# Reworking a Helical Minibinder for an Archaeal AbrB/MazE/SpoVT-Family Domain

The surface this minibinder covers is part greasy, part positively charged. A target helix offers leucine, valine and isoleucine alongside lysines, a neighboring strand adds a methionine and more lysine, and a nearby loop carries a lysine and an arginine. The target is an AbrB/MazE/SpoVT family DNA-binding domain-containing protein from Archaea. The structures here are computed, and so is every effect described: each is a model's score for a predicted interface, with no laboratory test behind it.

Target sequence: MPQLVKGGKHVYGWSKVGQTGTVAVPDEALKDYNLKPPSKVILMTASKRSGGFAITTPSLLRNSKLSVILDKMPRLAEFQLPEGEPVKMATKTYCWVKLNSNKTFNVPLETLNKYGVNAGDQLLLVRGSGLALAFIVKGSLIEEARKHVSLPTFN

Starting binder sequence: NSVEEISEKTLFAAFKILLRLEGFGDYTNEELEDGFGDDAIVLYFYLQDLQQQGVPLNEMSEEELTEYFKSVGAEAVLKIVMGKDYEEFKKLYQ

Predicted starting complex, target first:
Amino acid sequence: MPQLVKGGKHVYGWSKVGQTGTVAVPDEALKDYNLKPPSKVILMTASKRSGGFAITTPSLLRNSKLSVILDKMPRLAEFQLPEGEPVKMATKTYCWVKLNSNKTFNVPLETLNKYGVNAGDQLLLVRGSGLALAFIVKGSLIEEARKHVSLPTFN
Amino acid sequence: NSVEEISEKTLFAAFKILLRLEGFGDYTNEELEDGFGDDAIVLYFYLQDLQQQGVPLNEMSEEELTEYFKSVGAEAVLKIVMGKDYEEFKKLYQ
């Protein structure tokens, strides 16, 4: 497994955003985050510097300091909002989507645009905090990852 | 139902003040987002709860915020915000 980051971040590889907003999750990341398709995931804004978003679950959040997200946004936590509908709280945008049995999720393109993501973009998949799998689009880590031609691309 | 939002400006000002008061240095908004993103989420809701209790955080100047957090204790707030990570973080500055 390539480690491309200072501070121990792990890079899984690339995922290309489909023309309708479909994004694949590799088996290694599914195992690491205990994601068991079919299921539901929560998206939240990554950073301004990296762009993109991260995916997590109520189970991951509930056992962490981020459990406050569930308490403060119960409709999001219980998947009672329309699928893919963005909700802004503080500096971040949240939504939820189905993680399909084929290990993909689909985000409406309008919602992806709020994360700085467009159809056809190459997202770098990073394990940062251990609570959320990051899908980033820019920044120094992207530049470093491009030097590693052996990184897989997932579709 | 109507919970007053904490502004982005107030959130980052408060975080910078808390860290500075405890001697952990100065940070840019970008550094806080990149290295303390989860902590910023917890701080947001902590501040929102204070505002719900009547503390007018969005209206405070940086000087007023500094005096406020001195009075409540910046370390106590950072322990709430960072949880288990606080003691490891503090060791980096010994």
């Amino acid at each position: 497994m390539p480690q491309l980051v200072k501070g121990g971040k792990h890079v899984y590889g690339w995922s290309k955003v489909g023309q309708t907003g479909t994004v694949a999750v590799p088996d290694e990341a599914l195992k690491d985050y205990n994601l068991k398709p079919p299921s539901k995931v929560i998206l939240m804004t990554a950073s301004k510097r990296s762009g993109g978003f991260a995916i997590t679950t109520p189970s991951l959040l509930r056992n962490s300091k981020l459990s406050v997200i569930l308490d403060k946004m119960p409709r999001l936590a219980e998947f009672q909002l329309p699928e893919g509908e963005p909700v802004k709280m503080a500096t971040k945008t949240y939504c939820w989507v189905k993680l399909n049995s084929n290990k993909t999720f689909n985000v409406p393109l309008e919602t992806l645009n709020k994360y700085g993501v467009n159809a056809g973009d190459q997202l770098l998949l990073v394990r940062g905090s251990g609570l959320a799998l990051a899908f980033i689009v820019k920044g120094s880590l992207i530049e470093e990852a491009r030097k590693h031609v052996s990184l897989p691309t997932f579709n | 139902n109507s919970v007053e939002e904490i502004s982005e400006k107030t959130l980052f000002a408060a975080f910078k003040i808390l860290l500075r008061l405890e001697g952990f240095g100065d940070y840019t908004n970008e550094e806080l987002e990149d290295g303390f993103g989860d902590d910023a989420i917890v701080l947001y809701f902590y501040l929102q709860d204070l505002q719900q209790q009547g503390v007018p955080l969005n209206e405070m100047s940086e000087e007023e915020l500094t005096e406020y957090f001195k009075s409540v204790g910046a370390e106590a707030v950072l322990k709430i915000v960072m949880g288990k990570d606080y003691e490891e973080f503090k060791k980096l500055y010994q």

The starting binder met this surface mostly through its second helix. Its Ile41 and Phe45 lay against the greasy side of the target helix, around Leu66, Val68 and Ile69. Acidic residues faced the positive charges: Asp39 and Asp85 paired with target Lys65, Asp49 with Lys72, Asp34 with Arg49, and Glu8, on the first helix, with Lys48. In each round, substitutions were tried on the incumbent, the best design so far.

## Round 1: Val42Leu and Phe45His

Val42Leu and Phe45His, both on binder helix 2, left predicted binding greatly reduced, so the starting design remained the incumbent. Val42 had rested against target Lys65, while Phe45 had reached Val68, Ile69, Lys72 and Met89. The model could not settle where either new side chain would lie. A likely reason is that histidine, smaller and more polar than phenylalanine, suited that largely greasy patch poorly. The leucine's share of the loss cannot be separated.

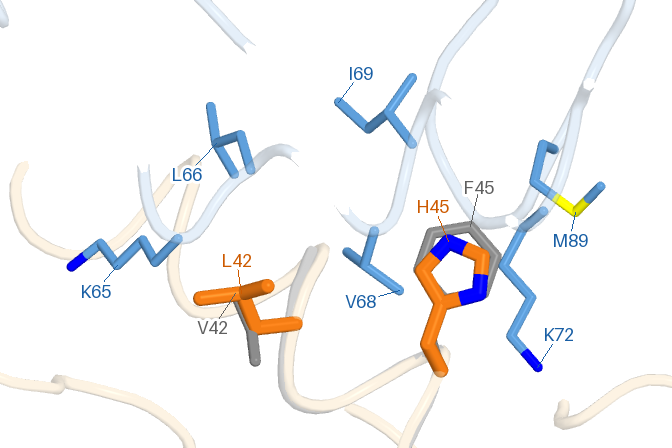
Close-up of Val42Leu and Phe45His laid onto the earlier design's pose, with the old side chains in gray, the new ones in orange, and target residues Lys65, Leu66, Val68, Ile69, Lys72 and Met89 in blue. Each close-up shows one of several predicted models, with close polar atoms joined by dashes; the text goes by what most predictions agree on, which may be fewer bonds.

## Round 2: Asp38Ala and Val42Tyr

With Asp38Ala and Val42Tyr, again on helix 2, the design scored below the incumbent, which stayed in place. Asp38 had touched target Leu66, and Val42 had touched Lys65. Neither replacement was placed reliably, so no new contacts can be read. Tyrosine is much bulkier than valine and may not have fitted beside Lys65, but this round alone cannot say which substitution did the harm.

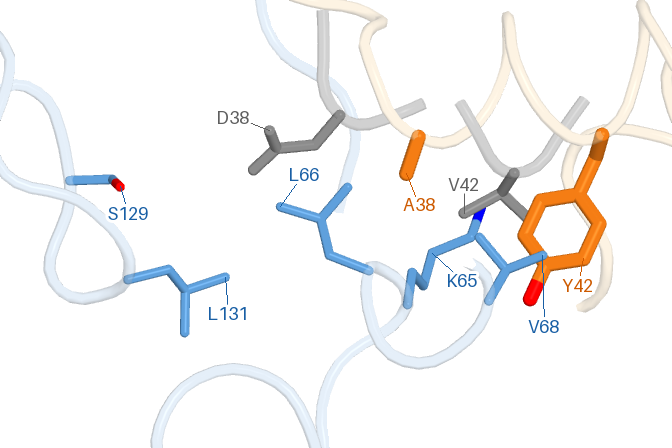
Close-up of Asp38Ala and Val42Tyr with target residues Lys65, Leu66, Val68, Ser129 and Leu131.

## Round 3: Leu11Tyr and Ile41Trp

Leu11Tyr on helix 1 and Ile41Trp on helix 2 made a variant far less likely to bind, by the model, and it was dropped. Leu11 had no lasting contact with the target. Ile41 did, lying against Leu66, Ile69 and Lys92. Once more the new side chains had no dependable position. Tryptophan's extra bulk was perhaps too much for the space isoleucine had filled, though the tyrosine may have contributed.

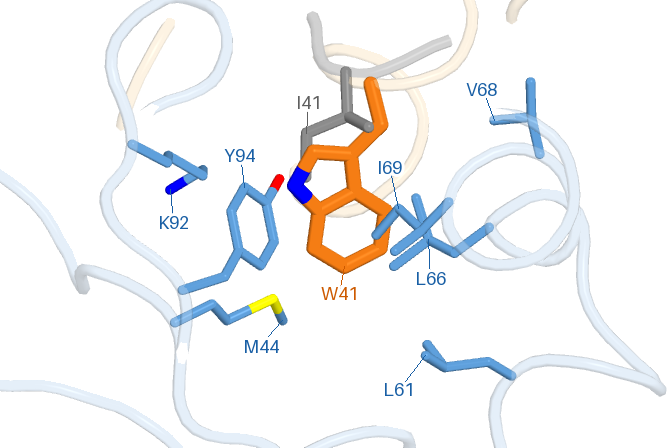
Close-up of Ile41Trp laid onto the earlier design's pose, with target residues Met44, Leu61, Leu66, Val68, Ile69, Lys92 and Tyr94.

## Round 4: Glu5Met and Ala40Gln

Glu5Met, in the loop before helix 1, and Ala40Gln, on helix 2, gave improved predicted binding, and both were carried forward. Glu5 had only grazed target Ala90, whereas Met5 settled against Met89. Ala40 had touched nothing lasting, and Gln40 made light contact with Thr91. A nonpolar methionine probably suits Met89 better than a charged glutamate does, but the two changes arrived together and share the credit.

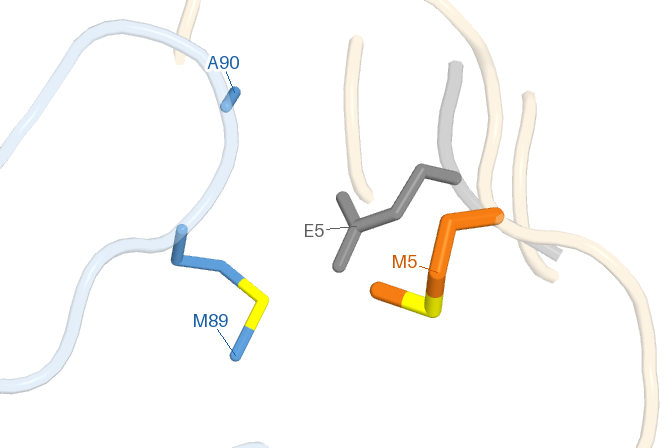
Close-up of Glu5Met with target residues Met89 and Ala90.

## Round 5: Phe36His and Tyr44Phe

Phe36His and Tyr44Phe, both on helix 2, produced a design superior by the score, which became the new incumbent. The contacts say little about why. Phe44 touched the same target residues as Tyr44 had, Met89 and Ala90. Phe36 had leaned on Gln3, near the start of the target chain, and His36 kept no lasting contact. Nearby, the unchanged Phe45 gained a contact with Ile69. Which substitution mattered remains open.

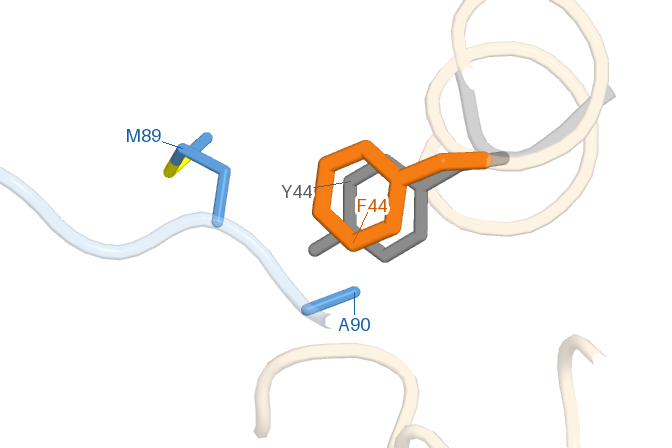
Close-up of Tyr44Phe with target residues Met89 and Ala90.

## Round 6: Asp39Glu and Met82Val

Asp39Glu on helix 2 and Met82Val on helix 4 left predicted binding essentially unchanged, and the incumbent was kept. Glu39 held the salt bridge to target Lys65, as expected of a side chain with the same charge. Val82 made a hydrogen bond to Lys65 through its backbone, where Met82 had only brushed that lysine. Elsewhere, Glu30 paired with Arg49, while the salt bridges from Glu8 to Lys88 and from Asp85 to Lys65 disappeared.

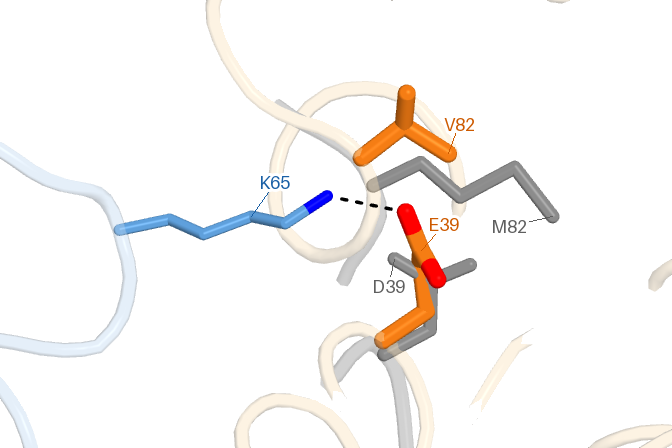
Close-up of Asp39Glu and Met82Val with target residue Lys65.

## Round 7: Glu8Thr and Val42Gln

Glu8Thr on helix 1 and Val42Gln on helix 2 together scored far below the incumbent and were not kept. Glu8 had formed a salt bridge with target Lys88 and lain against Ala90 and Thr91. Val42 had covered part of Lys65. The model gave neither threonine nor glutamine a trustworthy position. Threonine carries no charge to answer a lysine, which may explain some of the drop, but glutamine at position 42 is equally under suspicion.

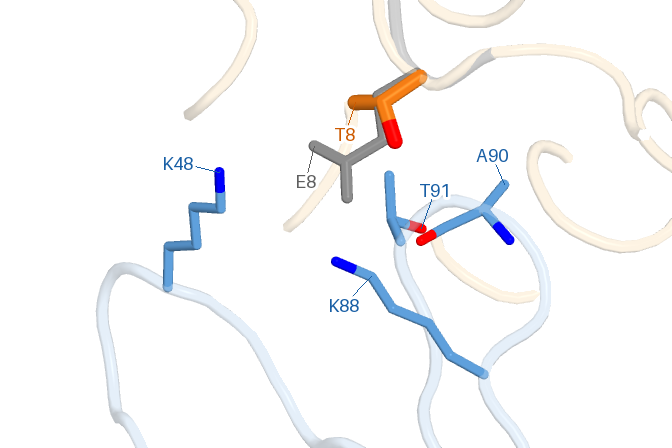
Close-up of Glu8Thr laid onto the earlier design's pose, with target residues Lys48, Lys88, Ala90 and Thr91.

## Round 8: Leu11His and Glu33Asp

The pair Leu11His, on helix 1, and Glu33Asp, on helix 2, scored level with the incumbent, which therefore stayed. His11 lost the slight touch Leu11 had on target Ala90 and Thr91. Asp33 exchanged a contact with Lys48's side for one with Ser47, plus a hydrogen bond from its side chain to the backbone of Lys48. Meanwhile, Glu8 lost its salt bridge with Lys88. Gains and losses may simply have offset each other.

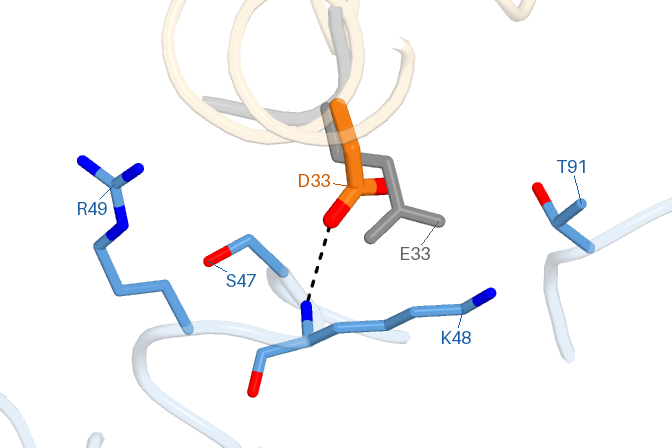
Close-up of Glu33Asp with target residues Ser47, Lys48, Arg49 and Thr91.

## Round 9: Asp38Ala and Tyr68Phe

Asp38Ala on helix 2 and Tyr68Phe on helix 3 made no real difference to predicted binding, and neither was adopted. Ala38 still touched target Leu66, as Asp38 had, and position 68 had no lasting target contact before or after. Leu66 is nonpolar, so it presumably gained little from the aspartate's charge. Since Asp38Ala was tolerated here, Val42Tyr becomes the likelier cause of the loss in round 2, although the incumbent had changed in between.

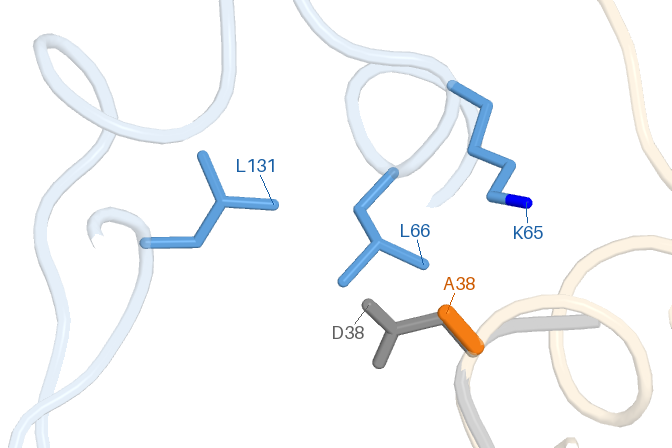
Close-up of Asp38Ala with target residues Lys65, Leu66 and Leu131.

## Round 10: Asp38Asn and Asp85Asn

Asp38Asn on helix 2 and Asp85Asn on helix 5 yielded a variant about as likely to bind as the incumbent, by the model, so nothing was carried forward. Asn38 kept the contact with target Leu66. Asn85, without a negative charge, lost the salt bridge to Lys65, but the backbones of Val81 and Met82 gained hydrogen bonds to that same lysine. Those new bonds may have made up for the missing charge.

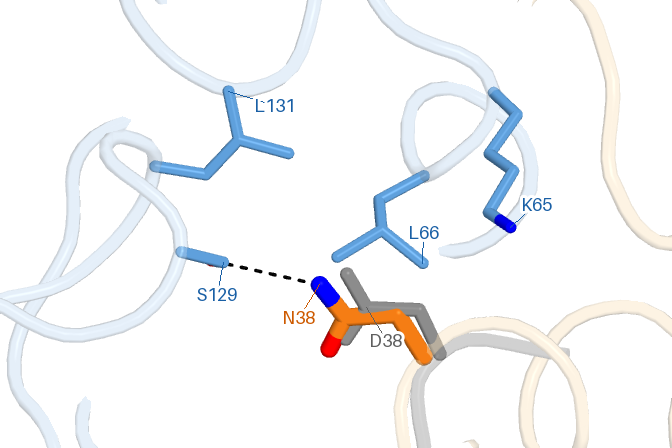
Close-up of Asp38Asn with target residues Lys65, Leu66, Ser129 and Leu131.

## Round 11: Phe44Leu and Phe45Leu

Replacing neighboring aromatics on helix 2, Phe44Leu and Phe45Leu proved far inferior by the score, and the incumbent held. Phe44 had covered target Met89 and Ala90. Phe45 had touched Val68, Ile69, Lys72, Met73 and Met89. Neither leucine could be placed with any certainty. Leucine is greasy too, so the loss hints that the larger, flat aromatic ring matters in at least one of these positions.

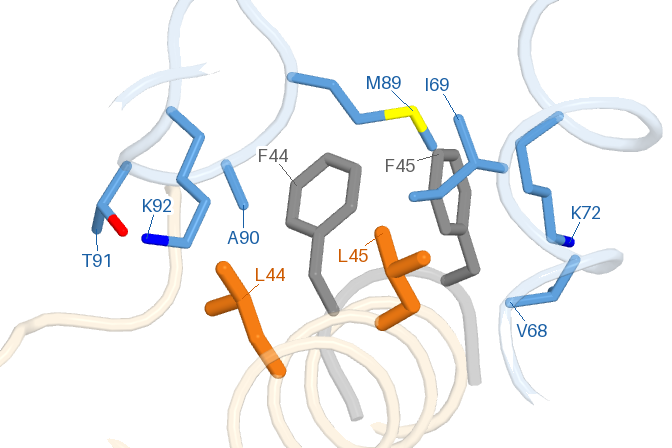
Close-up of Phe44Leu and Phe45Leu with target residues Val68, Ile69, Lys72, Met89, Ala90, Thr91 and Lys92.

## Round 12: Glu8Pro and Phe45Glu

For Glu8Pro on helix 1 and Phe45Glu on helix 2, predicted binding was sharply reduced, and the incumbent was retained. The first removed the residue paired with target Lys88, and the second put a charge where phenylalanine had met Val68, Ile69, Lys72, Met73 and Met89. The model found no reliable position for either. A charged glutamate was probably a poor match for those nonpolar neighbors, even with Lys72 close by. Proline, which tends to disrupt helices, may also have hurt.

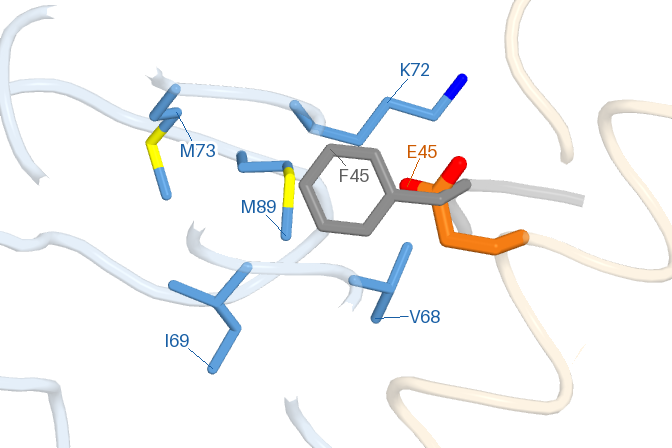
Close-up of Phe45Glu with target residues Val68, Ile69, Lys72, Met73 and Met89.

## Round 13: Glu33Asp and Ala76Lys

Glu33Asp returned, this time with Ala76Lys on helix 4, and the combination scored above the incumbent and replaced it. Asp33 again touched target Ser47 and hydrogen-bonded through its side chain to the backbone of Lys48. Lys76 made no lasting target contact. The backbones of Val81 and Met82 gained hydrogen bonds to Lys65, while Glu8 lost its salt bridge with Lys88 and Phe45 its contact with Met89. Asp33 had made the same contacts in round 8 without a gain, so they do not explain this result by themselves.

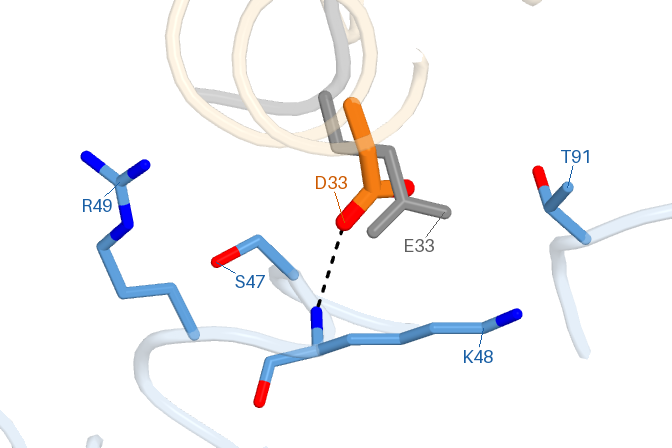
Close-up of Glu33Asp with target residues Ser47, Lys48, Arg49 and Thr91.

## Round 14: Glu30Tyr and Ile41Val

Glu30Tyr and Ile41Val, both on helix 2, made the design less likely to bind, by the model, and were set aside. Tyr30 lay against target Lys48 and Arg49 but could not replace the salt bridge Glu30 had formed with Arg49. That lost charge pairing is one plausible reason for the decline. Val41 still touched Leu66, Ile69 and Lys92. Hydrogen bonds from Asp34 to Ser47, and from the backbones of Val81 and Met82 to Lys65, were lost as well.

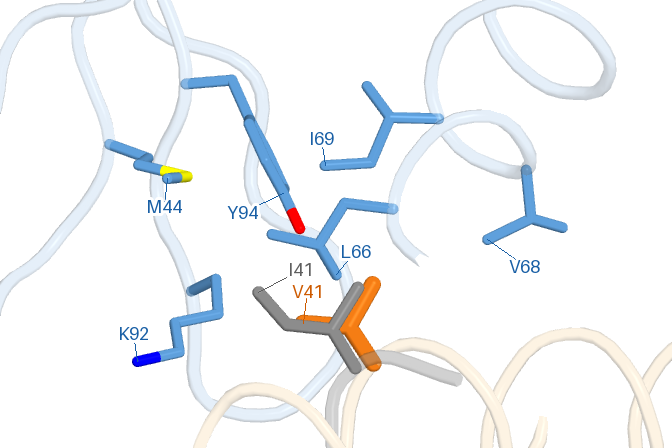
Close-up of Ile41Val with target residues Met44, Leu66, Val68, Ile69, Lys92 and Tyr94.

## Round 15: Phe24Leu and Gln40Leu

Phe24Leu, in a loop, and Gln40Leu, on helix 2, came out even with the incumbent, which was kept. Position 24 had no lasting target contact with either residue. Gln40 had hydrogen-bonded to target Thr91 and lain against Thr91 and Lys92, and Leu40 gave all of that up. The hydrogen bond may therefore add little to the score, unless Phe24Leu masked its loss.

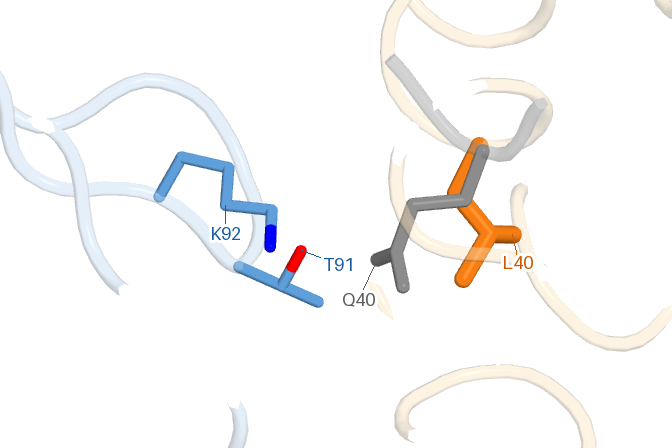
Close-up of Gln40Leu with target residues Thr91 and Lys92.

## Round 16: Lys9Glu and Phe44Tyr

Lys9Glu on helix 1 and Phe44Tyr on helix 2 brought no meaningful change in predicted binding, so the incumbent stood. Position 9 had no lasting target contact before or after, and Tyr44 met target Met89 and Ala90 just as Phe44 had. The tyrosine's extra hydroxyl seems to matter little here, which leaves the source of round 5's improvement uncertain.

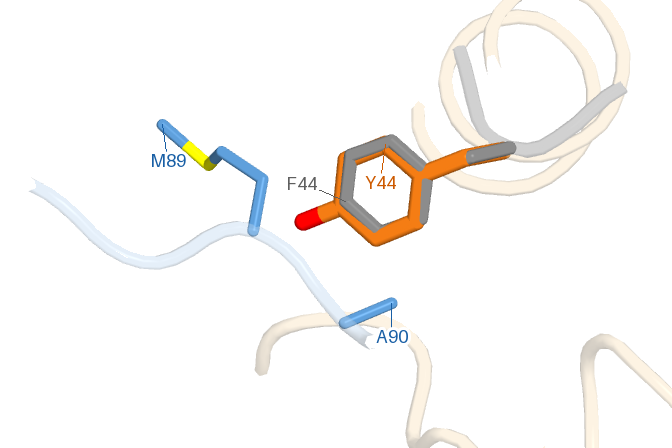
Close-up of Phe44Tyr with target residues Met89 and Ala90.

## The best design

The incumbent after round 13 finished as the overall best. It combines Glu5Met, Glu33Asp, Phe36His, Ala40Gln, Tyr44Phe and Ala76Lys, and it scores far above the starting design.

Final binder sequence: NSVEMISEKTLFAAFKILLRLEGFGDYTNEELDDGHGDDQIVLFFYLQDLQQQGVPLNEMSEEELTEYFKSVGAEKVLKIVMGKDYEEFKKLYQ

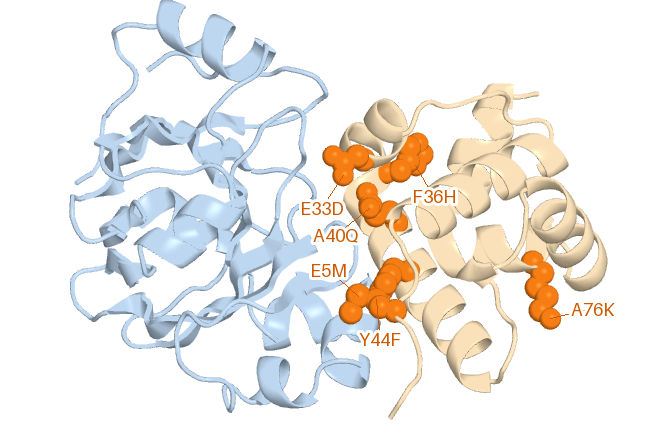
The whole final complex, with the target in pale blue, the binder in pale orange, and the side chains that differ from the start shown as orange spheres.

## What this target wants from a binder

The predictions favor a helix that sets greasy side chains against the target's Leu66, Val68, Ile69 and Met89, with acidic ones facing the lysines and arginine around them. Phe45 looks central. Histidine, leucine and glutamate there all came with large losses, always alongside another change, so an aromatic is the safer choice. At position 44, phenylalanine and tyrosine appear interchangeable against Met89 and Ala90. Leucine was tried only together with Phe45Leu.

Positions 41 and 42 favor the medium-sized, nonpolar residues already there. Tryptophan or valine at 41, and leucine, tyrosine or glutamine at 42, all appeared in losing rounds, though never alone. At position 5, methionine against Met89 is a reasonable choice over glutamate.

Among the charges, Glu8 near Lys48 and Lys88, and Glu30 opposite Arg49, look worth keeping, with the same caution about paired changes. At Lys65, an acid at position 39 may be either aspartate or glutamate, and the salt bridge from Asp85 seems dispensable. Position 38, which touches Leu66, tolerated alanine and asparagine. Asp33 forms a hydrogen bond to the backbone of Lys48, but its benefit was seen only together with Ala76Lys.

What to avoid, on these predictions, is polarity or charge at position 45, extra bulk at 41 or 42, and loss of the acids at 8 and 30. A new contact is no guarantee of a better score: Gln40's hydrogen bond to Thr91 could be lost, alongside Phe24Leu, at no visible cost.